User: My target is a bacterial EndoU nuclease domain-containing protein from Lachnospiraceae: MLETSYGKSTLNSLKNTENFTDSAIEHIFEGQVNARGKAVGYHYKGIEGTSGNVIPGTESSVNNIGVYKAQVEVNGIPKTANGGFSTFYSKNLSPQQVVDAINEAYSNCELKLGTRNTYQGVANNGMKIDMFLDQSGKIISAFPEE
My starting antibody Fv is: VH: EVQLVQSGAEVKKPGASVKVSCKASGYTFTIFNLYWVRQAPGQGLEWIGEIDPENGETNFNEKFKSRATLTVDTSTSTAYLELSSLRSEDTAVYYCARAGPDGYWGQGTLVTVSS VL: DIQMTQSPSSLSASVGDRVTITCKASQNIIRPVAWFQQKPGKAPKGLIRSANTLNSGVPSRFSGSGSGTDFTLTISSLQPEDFATYYCQQRYSNLKTFGQGTKVEIK
Where is the site?

Advisor: It spans target Y106 to T115, the strand residues Y119, V122, G126 and K128, the stretch from L133 to G137, and E146. All structures and outcomes here are computed predictions, untested by experiment. Numbering is sequential along each chain. Antibody residues are marked heavy or light, unmarked ones are the target's, and the parent is the best design so far.

User: Heavy Y35 lies against E110 and hydrogen-bonds to it. Does the heavy Y35S candidate bind less well than the parent?

Advisor: Yes, far less well in the prediction. No reliable pose emerges, so the new contacts are unknown. Serine is probably too short to reach E110.

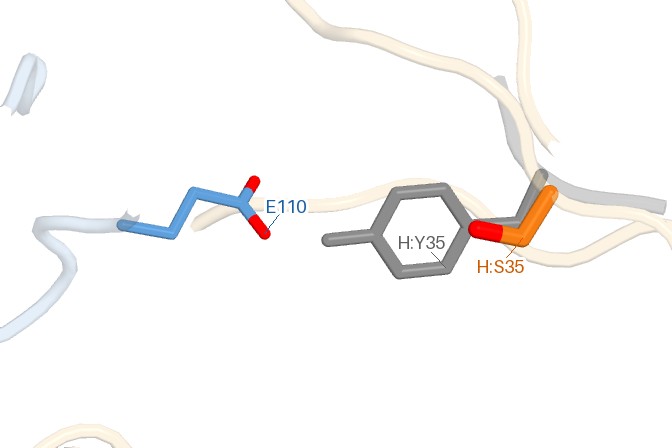
Heavy Y35S is shown with the old side chain gray, the new one orange and target E110 blue. The close-ups each come from a single predicted structure, whose polar contacts are dashed; the description keeps to bonds found in a majority of the models.

User: Heavy N59 rests on L113, and light S93 grazes L111. Does heavy N59L + light S93E improve binding?

Advisor: No, it is a predicted regression. Both positions keep those contacts, but heavy Y35 no longer lies against E110. An added acid near E110 may be unwelcome, though neither replacement is tested alone.

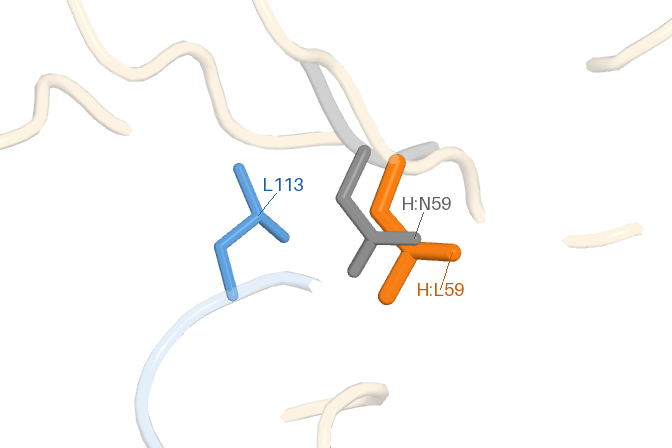
Heavy N59L is shown beside target L113.

User: Light S50 hydrogen-bonds to the Y106 and S107 backbone. Light R91 forms a salt bridge with E110 and a backbone hydrogen bond with L111. Is binding impaired by light S50L + light R91H?

Advisor: Yes, predicted binding is severely impaired. Light L50 touches Y106 and light H91 touches E110, but those polar bonds all vanish, which plausibly explains the drop.

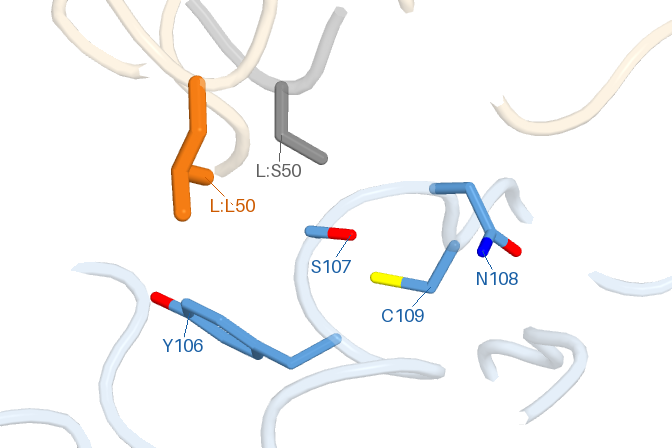
Light S50L is shown with target Y106 to C109.

User: Heavy N33 brushes L113, and light I30 sits against Q135. Does heavy N33D + light I30T bind less well than the parent?

Advisor: Yes, it is expected to bind far less well. There is no trustworthy pose to explain why. Extra negative charge or lost hydrophobic surface could contribute.

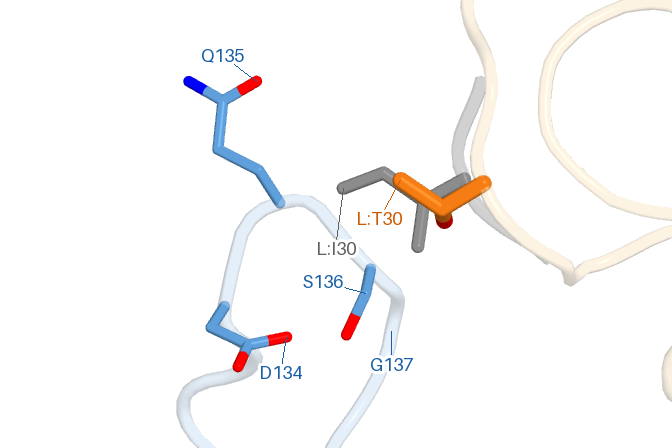
Light I30T is shown with target D134 to G137.

User: Heavy E54 forms a salt bridge with K128. Light R49, in the framework, hydrogen-bonds to S107 and touches N108. Is heavy E54K + light R49G an improvement?

Advisor: No, modelled binding is neither better nor worse, so the parent stays. Heavy K54 hydrogen-bonds to the E146 backbone, while light G49 hardly reaches S107. The new bond may offset the losses, or the old contacts may contribute little.

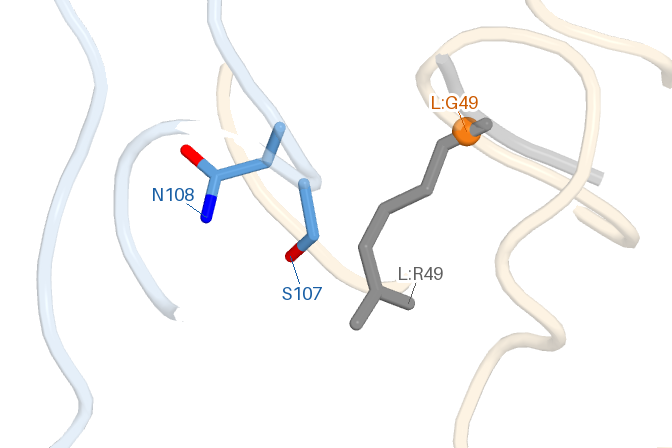
Light R49G is shown beside target S107 and N108.

User: Heavy G100 skims N108 and E110. Light Y92 leans on Y119 and hydrogen-bonds to it through its own backbone. Does heavy G100N + light Y92M impair binding?

Advisor: Yes, it is predicted to. Heavy N100 bonds to the N108 backbone and heavy D52 gains a salt bridge with K128, but light M92 only grazes L111 and Y119, and light K96 loses its contact with E110. Those losses may outweigh the gains.

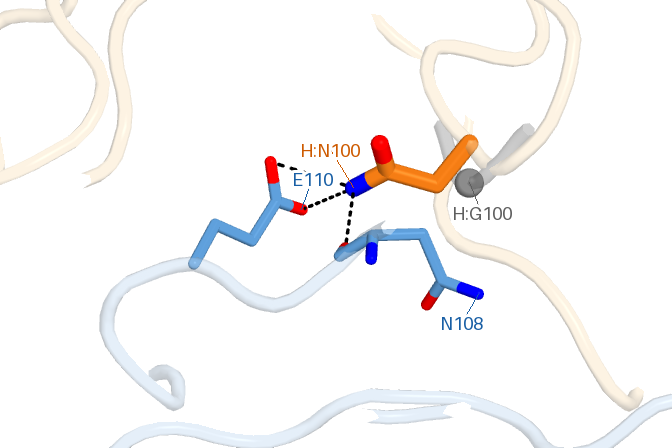
Heavy G100N is shown with target N108 and E110.

User: Light S50 touches S107 as well as bonding to the backbone there. Does light S50Q bind less well than the parent?

Advisor: No, about as well in the model, and it is not kept. Glutamine still touches S107 but loses the hydrogen bonds, and light R31 loses contact with Y106. The serine's bonds therefore seem dispensable.

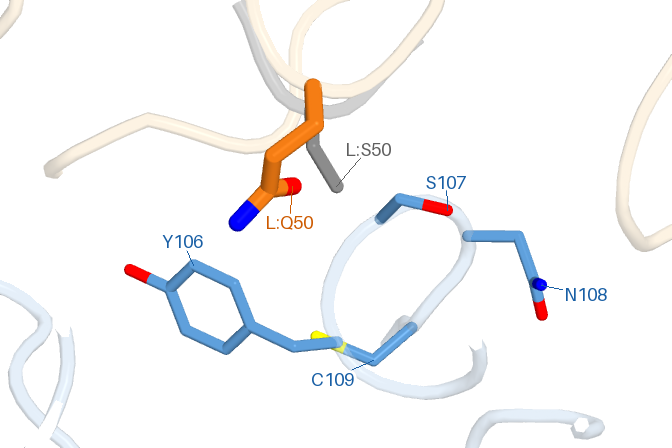
Light S50Q is shown with target Y106 to C109.

User: Heavy A99 just reaches E110, the salt-bridge partner of light R91. Does heavy A99S + light R91K improve binding?

Advisor: Yes, it is a predicted improvement and becomes the parent. Heavy S99 still only grazes E110. Light K91 keeps the E110 contact and the L111 backbone bond, while the salt bridge passes to light K96. Light S50 loses its bond to Y106. The lysines may fit better around the acid, but neither replacement can be credited alone.

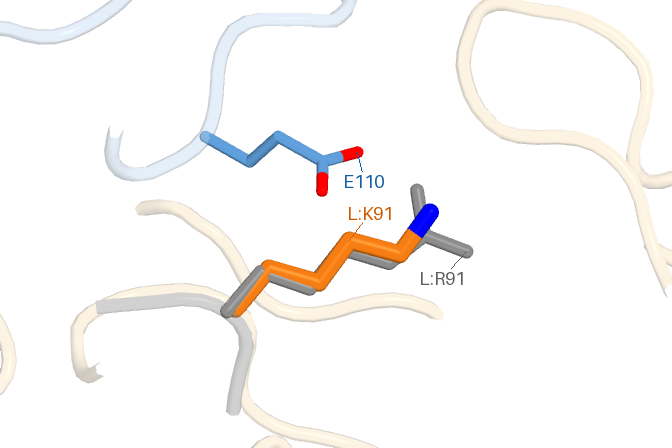
Light R91K is shown beside target E110.

User: Light R31 lies against Y106. Is binding impaired by light R31F?

Advisor: Not at all; predicted binding is enhanced, and the replacement carries forward. Light F31 contacts Y106, C109, L133 and G137. This largely nonpolar patch probably suits an aromatic ring better than a charged side chain.

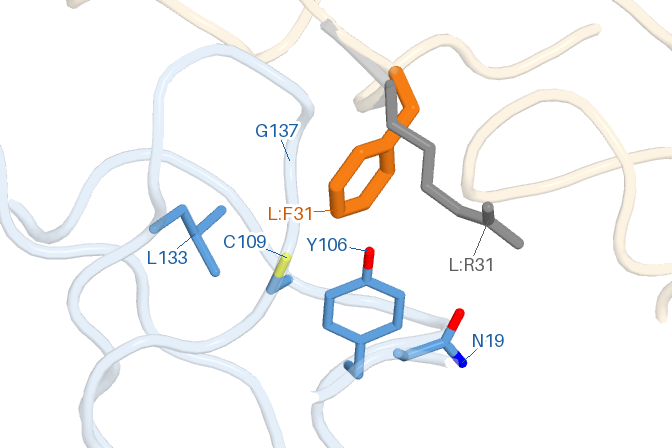
Light R31F is shown among target N19, Y106, C109, L133 and G137.

User: Heavy E57 rests on L113, and in this parent light I30 only skims D134 to G137. Does heavy E57L + light I30L bind less well?

Advisor: No, it is computed to bind better and becomes the parent. Heavy L57 stays on L113, while light L30 settles against L133, Q135, S136 and G137. The gain could come from giving L113 a hydrophobic partner, from the closer fit of light L30, or from both.

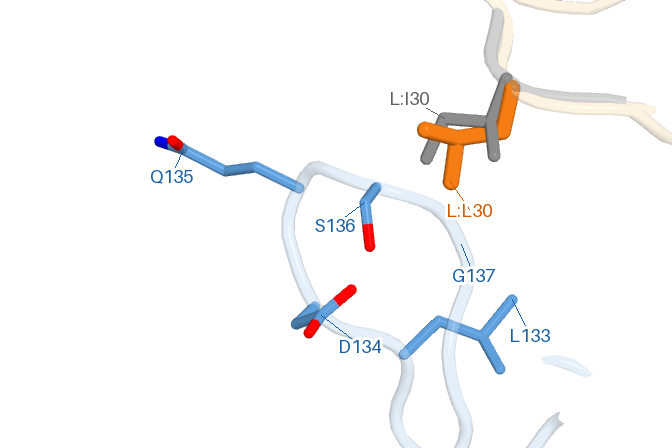
Light I30L is shown with target L133 to G137.

User: Heavy F32 contacts V122, and light Y92 contacts Y119. Is heavy F32Y + light Y92F an improvement?

Advisor: No, expected binding is about the same, and the parent stays. Both rings keep their partners, and the backbone hydrogen bond to Y119 survives. The hydroxyls appear to matter little.

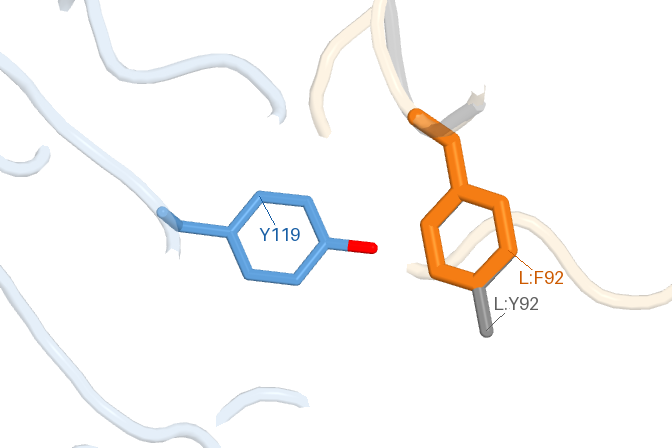
Light Y92F is shown beside target Y119.

User: Given that contact between light Y92 and Y119, does light Y92F alone impair binding?

Advisor: No, predicted binding is preserved, and the parent is unchanged. Phenylalanine makes the same contacts. Because the hydrogen bond uses the antibody's backbone, it needs no hydroxyl at this position.

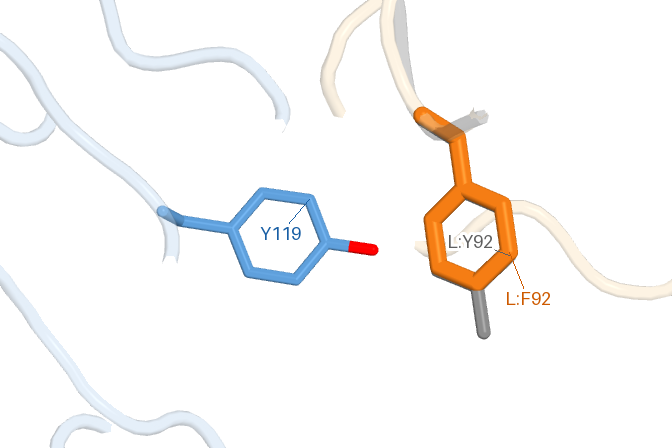
The single replacement light Y92F is shown with target Y119.

User: Heavy G100 brushes N108 and E110, and light S50 bonds to the Y106 and S107 backbone. Does heavy G100D + light S50W bind less well than the parent?

Advisor: Yes, far less well by prediction. Heavy D100 scarcely meets N108, and light W50 touches Y106 and S107 without the bonds. Light L30 loses L133, while light F31 trades Y106 and G137 for Y119. Since glutamine is tolerated without those bonds, likelier causes are tryptophan's bulk displacing its neighbors or the new acid near E110.

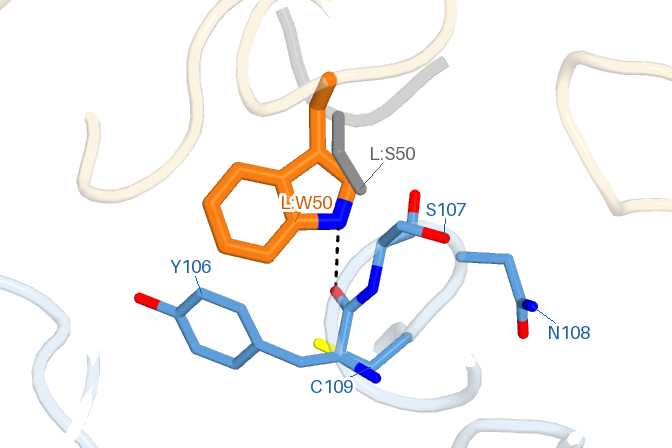
Light S50W is shown with target Y106 to C109.

User: Heavy S99 grazes E110, and light F31 nestles against Y106, C109, L133 and G137. Does heavy S99R + light F31Y improve binding?

Advisor: No, it is a large predicted regression. Heavy R99 forms a salt bridge with E110 and bonds to the Q120 backbone, but light K96 loses its own bridge. Light Y31 bonds to the Y106 backbone while giving up L133 and G137. Arginine may crowd E110, and the hydroxyl may draw the ring off its nonpolar patch; their effects cannot be separated here.

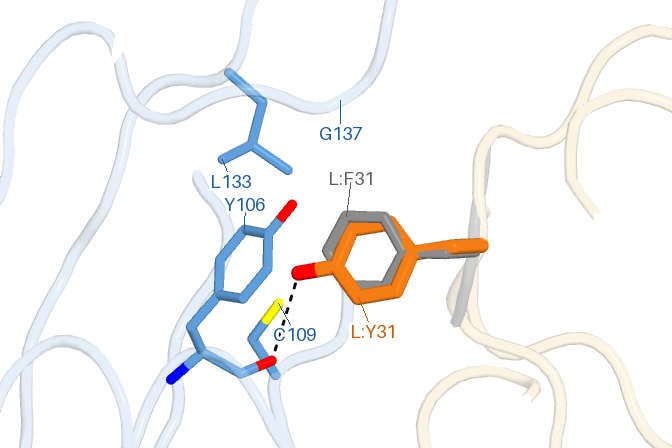
Light F31Y is shown among target Y106, C109, L133 and G137.

User: Which design comes out best overall?

Advisor: The candidate carrying heavy E57L + heavy A99S + light I30L + light R31F + light R91K, which is predicted to bind far better than the start.
Its sequence is: VH: EVQLVQSGAEVKKPGASVKVSCKASGYTFTIFNLYWVRQAPGQGLEWIGEIDPENGLTNFNEKFKSRATLTVDTSTSTAYLELSSLRSEDTAVYYCARSGPDGYWGQGTLVTVSS VL: DIQMTQSPSSLSASVGDRVTITCKASQNILFPVAWFQQKPGKAPKGLIRSANTLNSGVPSRFSGSGSGTDFTLTISSLQPEDFATYYCQQKYSNLKTFGQGTKVEIK

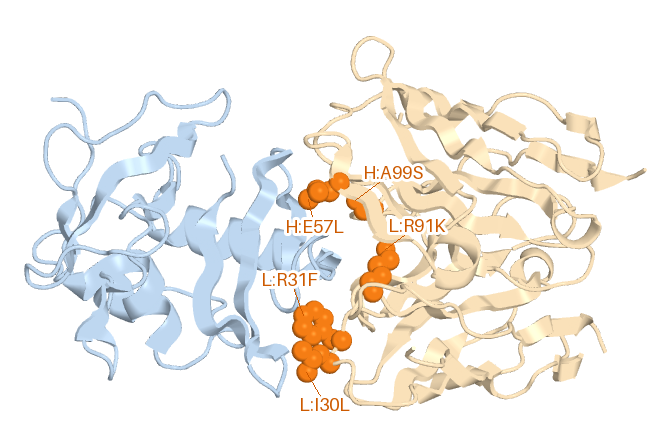
The final complex is shown with the target pale blue, the antibody pale orange and the changed side chains as orange spheres.

User: What does this target want from a binder?

Advisor: The predictions favor polar partners for E110, with hydrophobic contacts on either side. E110 takes a hydrogen bond from heavy Y35 and a salt bridge from light K96, with light K91 alongside. The clearest single gain is phenylalanine at light 31, facing Y106, C109, L133 and G137. Leucines at light 30 and heavy 57 are favored as a pair, covering L133 to G137 and L113 respectively. Either phenylalanine or tyrosine serves at light 92 against Y119, and apparently at heavy 32 against V122.

The predictions argue against shrinking heavy Y35 to serine. Less certainly, because the replacements come in pairs, they disfavor added acids near E110 to L113, arginine at heavy 99, bulky hydrophobic residues at light 50, histidine at light 91, hydroxyls at light 30 or 31, and losing the ring at light 92. A new hydrogen bond or salt bridge seems a poor trade when it comes with the loss of a close nonpolar fit.